# Side-chain replacements in a minibinder against a BrnT family toxin

The target was a bacterial BrnT family toxin.

Target sequence: MKPPRQIFEFDAAKAASNLEKHGVSFAEAMTVFDDALSSTLPDDQRSNDELRFITVGMSSRQRLLFVVYTDTVSSIRIIGARLATATERKQYEET

Starting minibinder sequence: QPLSVPGYERLMRNLRQLERALEEYLAKKRGDGNTKVARMVEIQIVMTRGRVAVAHREWLEAAA

Modelled complex:
């Protein structure tokens, strides 16, 4: 069974700020979820009342991204995205 | 498009790693008394196990 088509949500002001600060659009960040080889882990930082995830994966622009998001089953809310660090890239390549 | 053998092996390792991480996170949230997040994590564990099963089935079908 294929997963349902994913629905993405995000705050437009946060998306604009992320692009200015990190050079990564949320539109590009969304494409990381098409990388079958991406690595996902729960993110324990800053949240006691929601479940956040970090996914490290390859974007459609062939850049390795670090994407922070929540998953509500029906949608994915992108919180932030940036280029992966050298350490994160090594971990992605070794997995 | 079917994954290569190394691609499939990596997908399965990543999914099993996620499952283990979620199980540890569940134990932590239950220990903290955070039943709301614990329930969210339980749902994600079930979904991750489903992804393992689907990925394995699709791999076998592509190999046939």
């Amino acid at each position: 069974m294929k997963p349902p088509r994913q629905i993405f949500e995000f705050d437009a002001a946060k998306a604009a700020s992320n692009l200015e600060k990190h050079g990564v659009s949320f539109a590009e960040a969304m494409t990381v979820f098409d990388d079958a080889l991406s690595s996902t882990l729960p993110d324990d930082q800053r949240s006691n009342d929601e479940l956040r995830f970090i996914t490290v994966g390859m974007s459609s622009r062939q850049r390795l991204l670090f994407v922070v998001y929540t998953d509500t089953v029906s949608s994915i809310r992108i919180i932030g995205a940036r280029l992966a660090t050298a350490t994160e890239r090594k971990q992605y390549e070794e997995t | 498009q079917p994954l290569s053998v190394p691609g499939y092996e990596r997908l399965m390792r990543n999914l099993r790693q996620l499952e283990r991480a979620l199980e540890e996170y569940l134990a932590k949230k239950r220990g903290d008394g955070n039943t709301k997040v614990a329930r969210m994590v339980e749902i994600q564990i079930v979904m991750t196990r489903g992804r393992v099963a689907v990925a394995h089935r699709e791999w076998l079908e592509a190999a046939a």

All structures and effects on binding described here were predicted by computation, and none was measured.

## 1. N34F + Q44W

The N34F + Q44W mutant was predicted to bind much more weakly than the starting design. In the binder's loop, N34 had hydrogen-bonded to the backbone of target N48, whereas phenylalanine only rested against that residue. On helix 2, W44 kept glutamine's contact with target F53 but traded target L51 for D71. Either the lost bond or the added bulk could have been responsible, and the starting design remained the incumbent, the best so far.

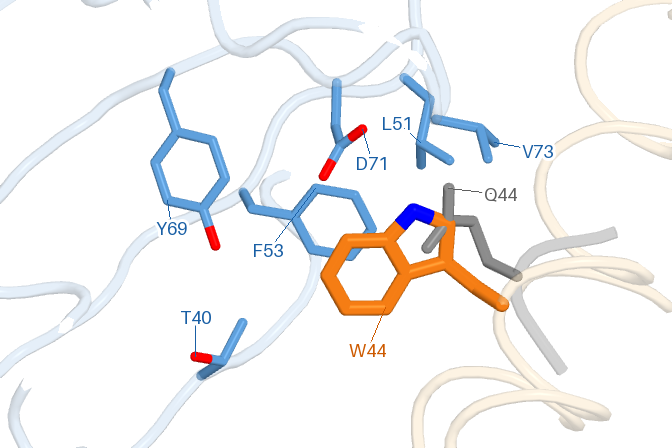
Q44W near target L51, F53 and D71, with the old side chain in gray, the new one in orange and target residues in blue. Here and below, any dashes link polar atoms that lie close in one sampled model; the text goes by what most predictions agree on, which may be fewer bonds.

## 2. V41A

V41A was predicted to strengthen binding. This helix 2 valine had packed against target L51, which the smaller alanine only grazed. Elsewhere, binder L18 gained contacts with target L41 and F53, and binder R10 gained a hydrogen bond to the backbone of target L37. Trimming one side chain may have let helix 1 settle more closely against the toxin. This mutant became the incumbent, and A41 was carried forward.

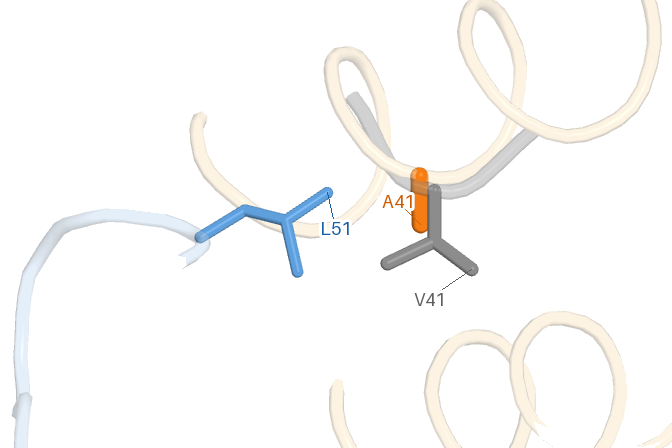
V41A beside target L51.

## 3. R13I + L18F

With R13I + L18F, the modelled interaction got far weaker. Both positions lay on helix 1, where R13 had only brushed target T95 but L18 had nestled against target T40, L41 and F53. The mutant could not be placed reliably on the toxin, so its contacts were unknown. An aromatic ring may have been too large for the leucine's site, although the two replacements were not separated.

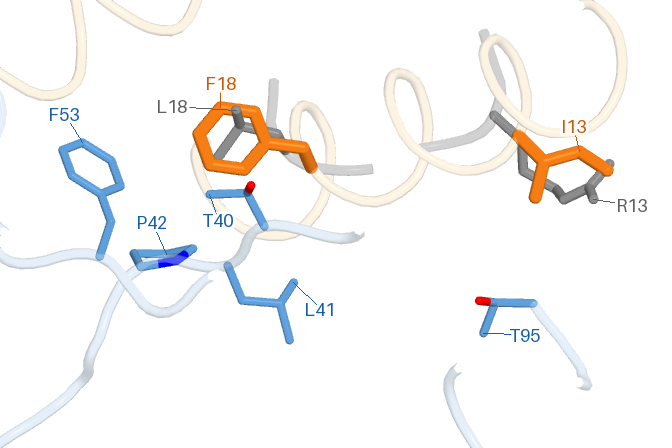
L18F and R13I with target T40, L41, P42, F53 and T95.

## 4. L18Q + N34D

L18Q + N34D was expected to be a much weaker binder than the incumbent. Glutamine put a polar amide where leucine had met the nonpolar side chains of target L41 and F53. Aspartate replaced the loop asparagine that bonded to target N48, bringing negative charge toward the target's acidic D49 and E50. Either could have been costly, but no dependable binding arrangement emerged to show which.

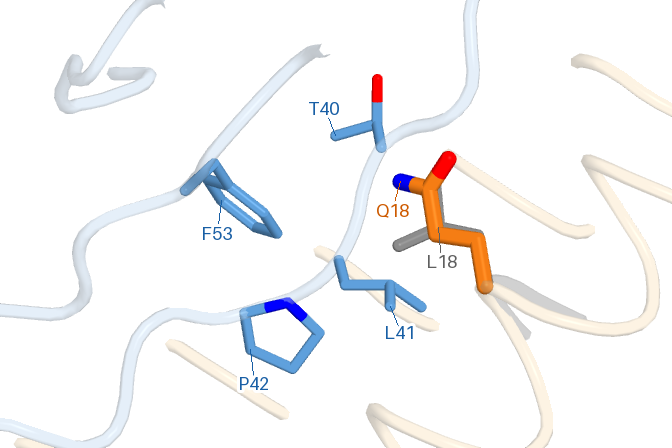
L18Q among target T40, L41, P42 and F53.

## 5. N14G + L22M

N14G + L22M was predicted to weaken binding greatly. On helix 1, N14 had hydrogen-bonded to the backbone of target L37 and S38 and touched S39, while glycine made no lasting contact. M22 kept leucine's contacts with target P42 and F53 and added L51, but binder L18 lost target F53. Glycine was a plausible culprit, since it removed hydrogen bonds and tends to destabilize helices, though methionine may have contributed.

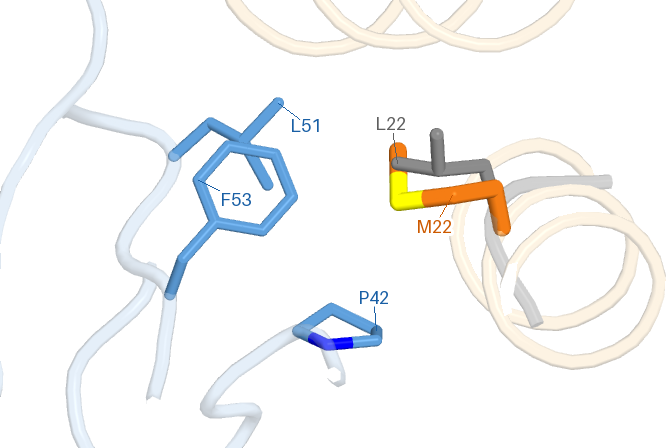
L22M next to target P42, L51 and F53.

## 6. N14K

The N14K mutant was predicted to bind more weakly. Lysine kept the backbone bond to target L37 and formed hydrogen bonds to target S39 and T95, but lost the backbone bond to S38. Nearby, binder R10 exchanged its bond to target L37 for one to T95 and stopped packing against Y92, while binder L18 lost target F53. The longer side chain seemed to find new partners at its neighbors' expense.

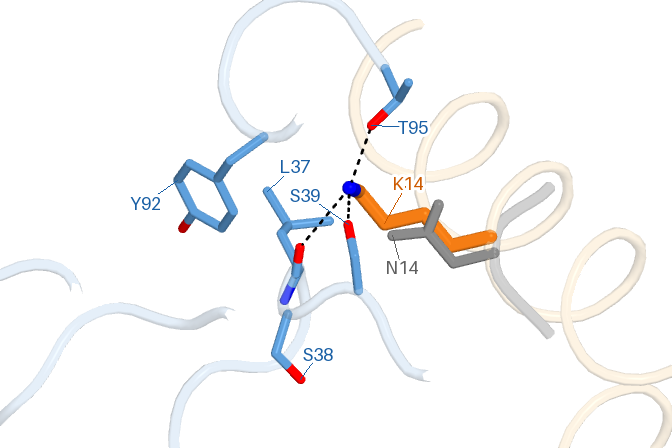
N14K with target L37, S38, S39, Y92 and T95.

## 7. L3E + V37I

The modelled interaction became much weaker with L3E + V37I. In the binder's N-terminal loop, L3 had lightly touched target A36, and glutamate found no consistent partner. On helix 2, I37 lay against target D49 and E50 just as valine had, but binder M40 lost target L51. These modest changes did not readily explain so large a drop.

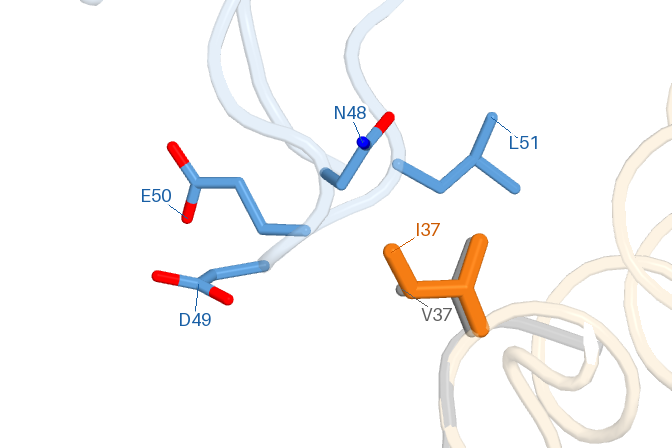
V37I alongside target N48, D49, E50 and L51.

## 8. R13K + L18T

R13K + L18T was expected to be a weaker binder. K13 gave up arginine's marginal contact with target T95. T18 still touched target T40 and hydrogen-bonded to its backbone, but no longer reached L41 or F53, and binder R10 lost its bond to target L37. The new polar contact apparently did not make up for these losses, which was consistent with a need for leucine's nonpolar reach.

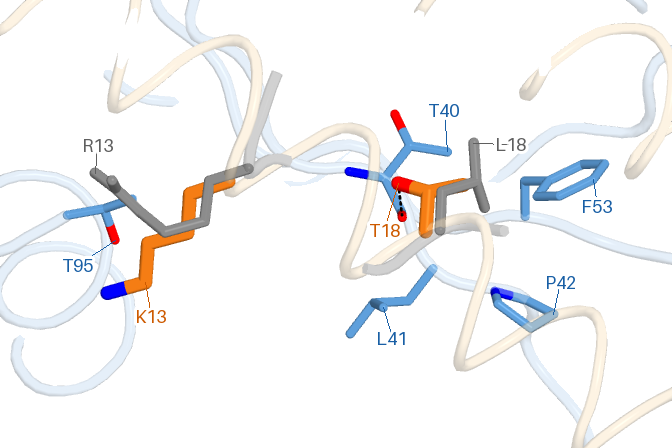
L18T and R13K near target T40, L41, P42, F53 and T95.

## 9. Y25L

Y25L left predicted binding about the same. Late in helix 1, tyrosine had covered target P42, D44 and L51, and leucine retained only D44. Binder K28 gained packing against target D44 and binder K29 bonded to the backbone of target S47, while helix 2 lost contacts with target D49 and D71. The gains and losses may have balanced, and the incumbent kept Y25.

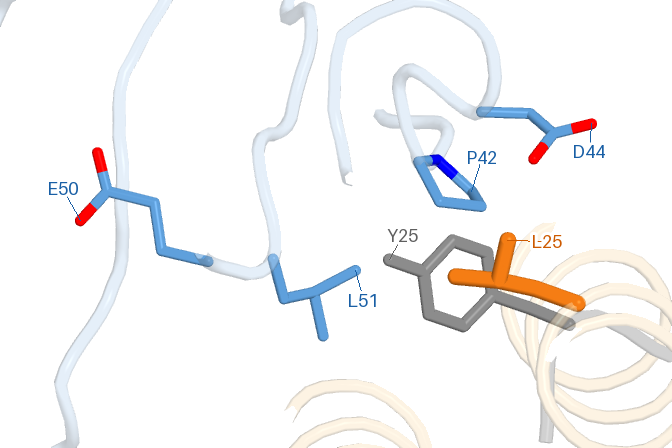
Y25L with target P42, D44, E50 and L51.

## 10. Q17R

The Q17R mutant was predicted to bind about as tightly as the incumbent. In the middle of helix 1, arginine preserved glutamine's packing against target L41 and added a hydrogen bond to target S39. Such a bond competes with water and restrains a flexible side chain, which could explain why it brought no clear benefit. The replacement was not kept.

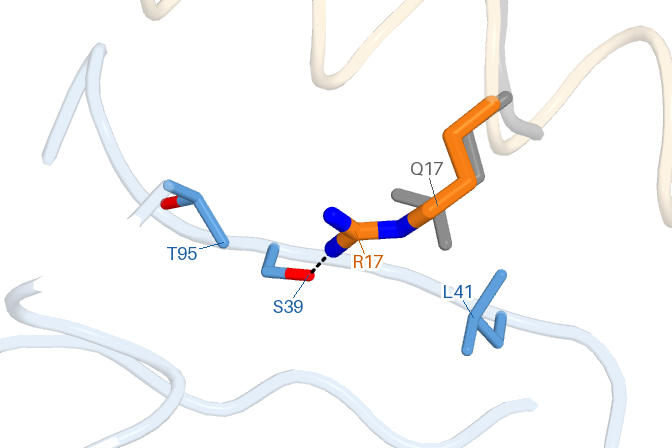
Q17R near target S39, L41 and T95.

## 11. Y25L + M40E

With Y25L + M40E, the modelled interaction was essentially unchanged in strength. L25 touched target D44 and L51 but lacked tyrosine's contact with P42. On helix 2, E40 lay against target L51 as methionine had and also bonded to its backbone, while binder K29 and K36 bonded to the backbone of target S47 and D49, respectively. These bonds may have offset the cost of placing glutamate near an acidic loop. Neither replacement was adopted.

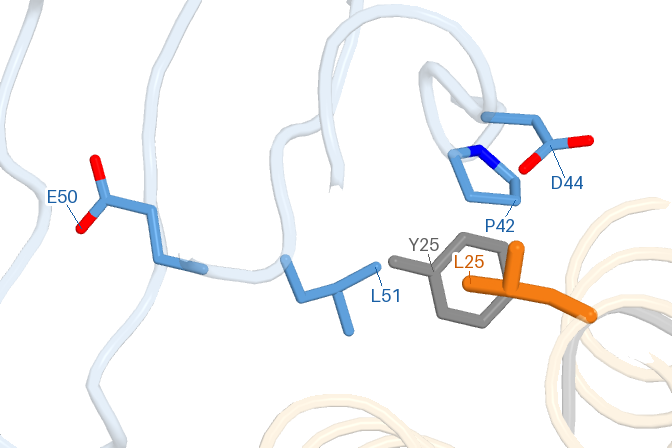
Y25L beside target P42, D44, E50 and L51.

## 12. L22I + Y25N

L22I + Y25N was predicted to bind far more weakly. Together, L22 and Y25 had covered a largely nonpolar patch formed by target P42, L51 and F53, and the mutant had no trustworthy position on the toxin. Isoleucine branches closer to the backbone than leucine, and asparagine is short and polar, so either might have spoiled the fit. Since leucine had been tolerated at position 25, losing the aromatic ring alone was an unlikely explanation.

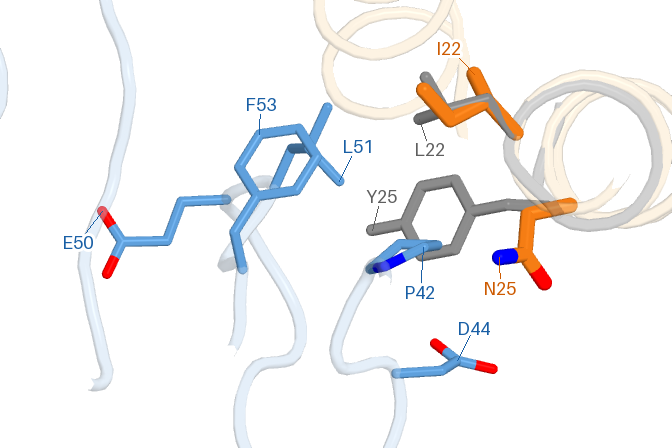
Y25N and L22I, laid onto the earlier design's pose, with target P42, D44, E50, L51 and F53.

## 13. R10E + M40E

R10E + M40E was predicted to weaken binding. Early in helix 1, R10 had hydrogen-bonded to the backbone of target L37 and Y92 and packed against both, as well as T95. E10 still touched target L37 and T95 but made neither bond, as glutamate cannot donate hydrogen bonds to backbone carbonyls. E40 again bonded to the backbone of target L51. Its earlier tolerance alongside Y25L pointed toward R10E as the cause, without proving it.

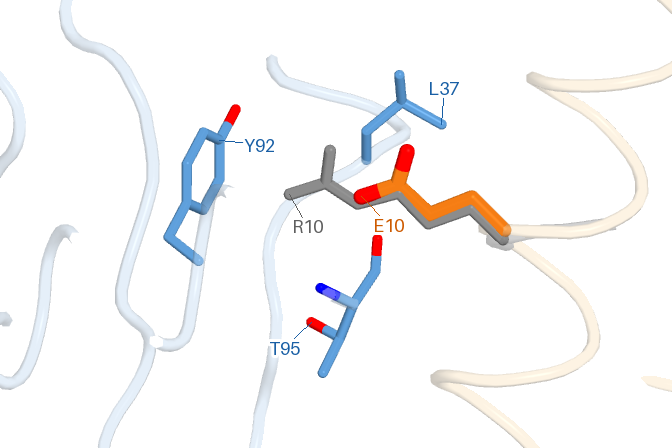
R10E with target L37, Y92 and T95.

## 14. R10L

R10L on its own was expected to give a much weaker binder. Leucine retained contact with target L37 but lost both backbone hydrogen bonds and the packing against target Y92 and T95. The site appeared to need arginine's combination of a long stalk for packing and a tip that donates hydrogen bonds.

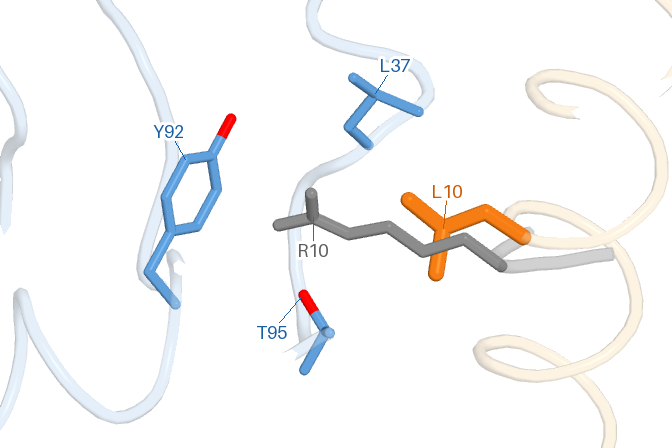
R10L near target L37, Y92 and T95.

## 15. N14M + K29Y

The modelled interaction got far weaker with N14M + K29Y. M14 lost asparagine's bonds to target L37 and S38 and touched target Q6 instead. At the end of helix 1, Y29 only skimmed target D44, with which lysine had formed a salt bridge. The binder shifted on the toxin, and its R10 lost the bonds to target L37 and Y92. Removing polar anchors at separate points along the helix may have let it slide.

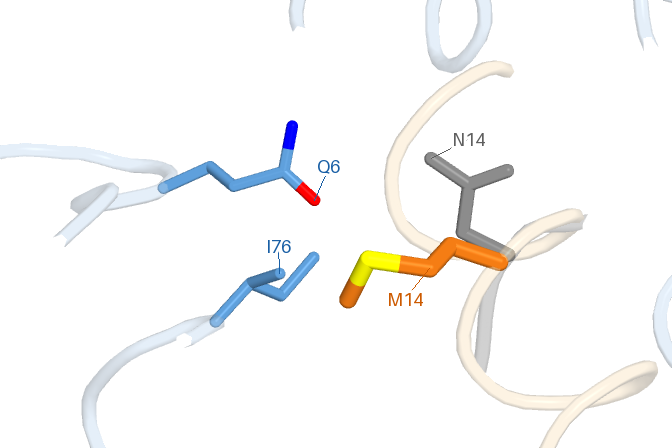
N14M with target Q6 and I76, the old binder laid onto the new pose.

## 16. M47R + V52Y

M47R + V52Y was predicted to bind more tightly. Neither helix 2 position had held a persistent target contact in the incumbent. R47 formed a salt bridge with target D71 and packed against V73, whereas Y52 still had no regular partner. Binder Q44 stopped packing against target D71, and binder L3 settled against target A36. The new charge pair was the most evident explanation, but an indirect effect of Y52 could not be excluded. Both replacements were kept.

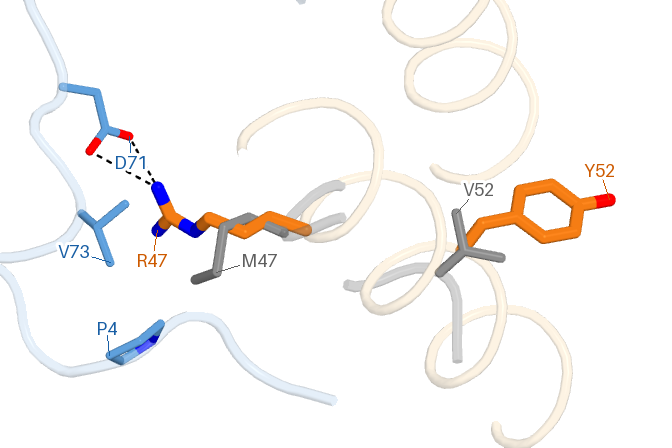
M47R and V52Y with target P4, D71 and V73.

## What the predictions favor

The best design carried V41A + M47R + V52Y. It was predicted to bind much more tightly than the starting design, and its interface was modelled with confidence.

Final minibinder sequence: QPLSVPGYERLMRNLRQLERALEEYLAKKRGDGNTKVARMAEIQIVRTRGRYAVAHREWLEAAA

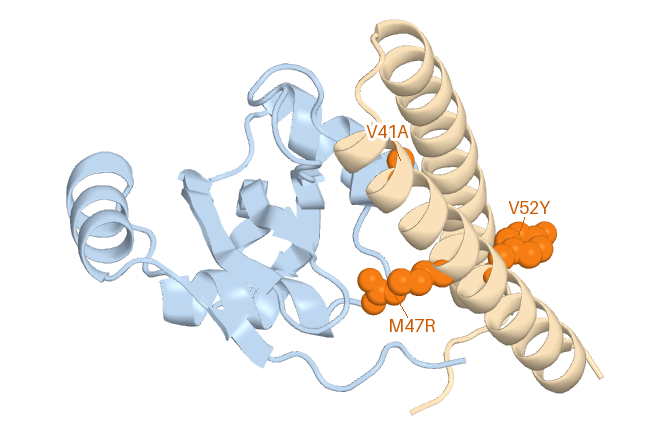
The final complex, with the target in pale blue, the binder in pale orange and the side chains changed by V41A + M47R + V52Y as orange spheres.

The predictions favored a helix 1 that gripped the target's backbone, with arginine at binder position 10 bonding to target L37 and Y92, and asparagine at 14 bonding to target L37 and S38. Further along, leucines at 18 and 22 covered target L41, P42 and F53. Every mutant that altered either leucine fared worse, though each also carried another replacement. Binder K28 supplied a positive charge opposite target D44, and binder N34 held the backbone of target N48.

On helix 2, the predictions favored a small alanine at 41 beside target L51, and arginine at 47 facing target D71, with the caveat that R47 was only tested together with Y52. There was room for arginine at 17, leucine at 25 and, alongside that leucine, glutamate at 40, although none improved predicted binding.

The changes to avoid, by these predictions, were replacing binder R10 or N14 and, less certainly, making the nonpolar contacts around target P42 and F53 bulkier or more polar. An added hydrogen bond was no guarantee of a gain, especially when established contacts were lost along the way.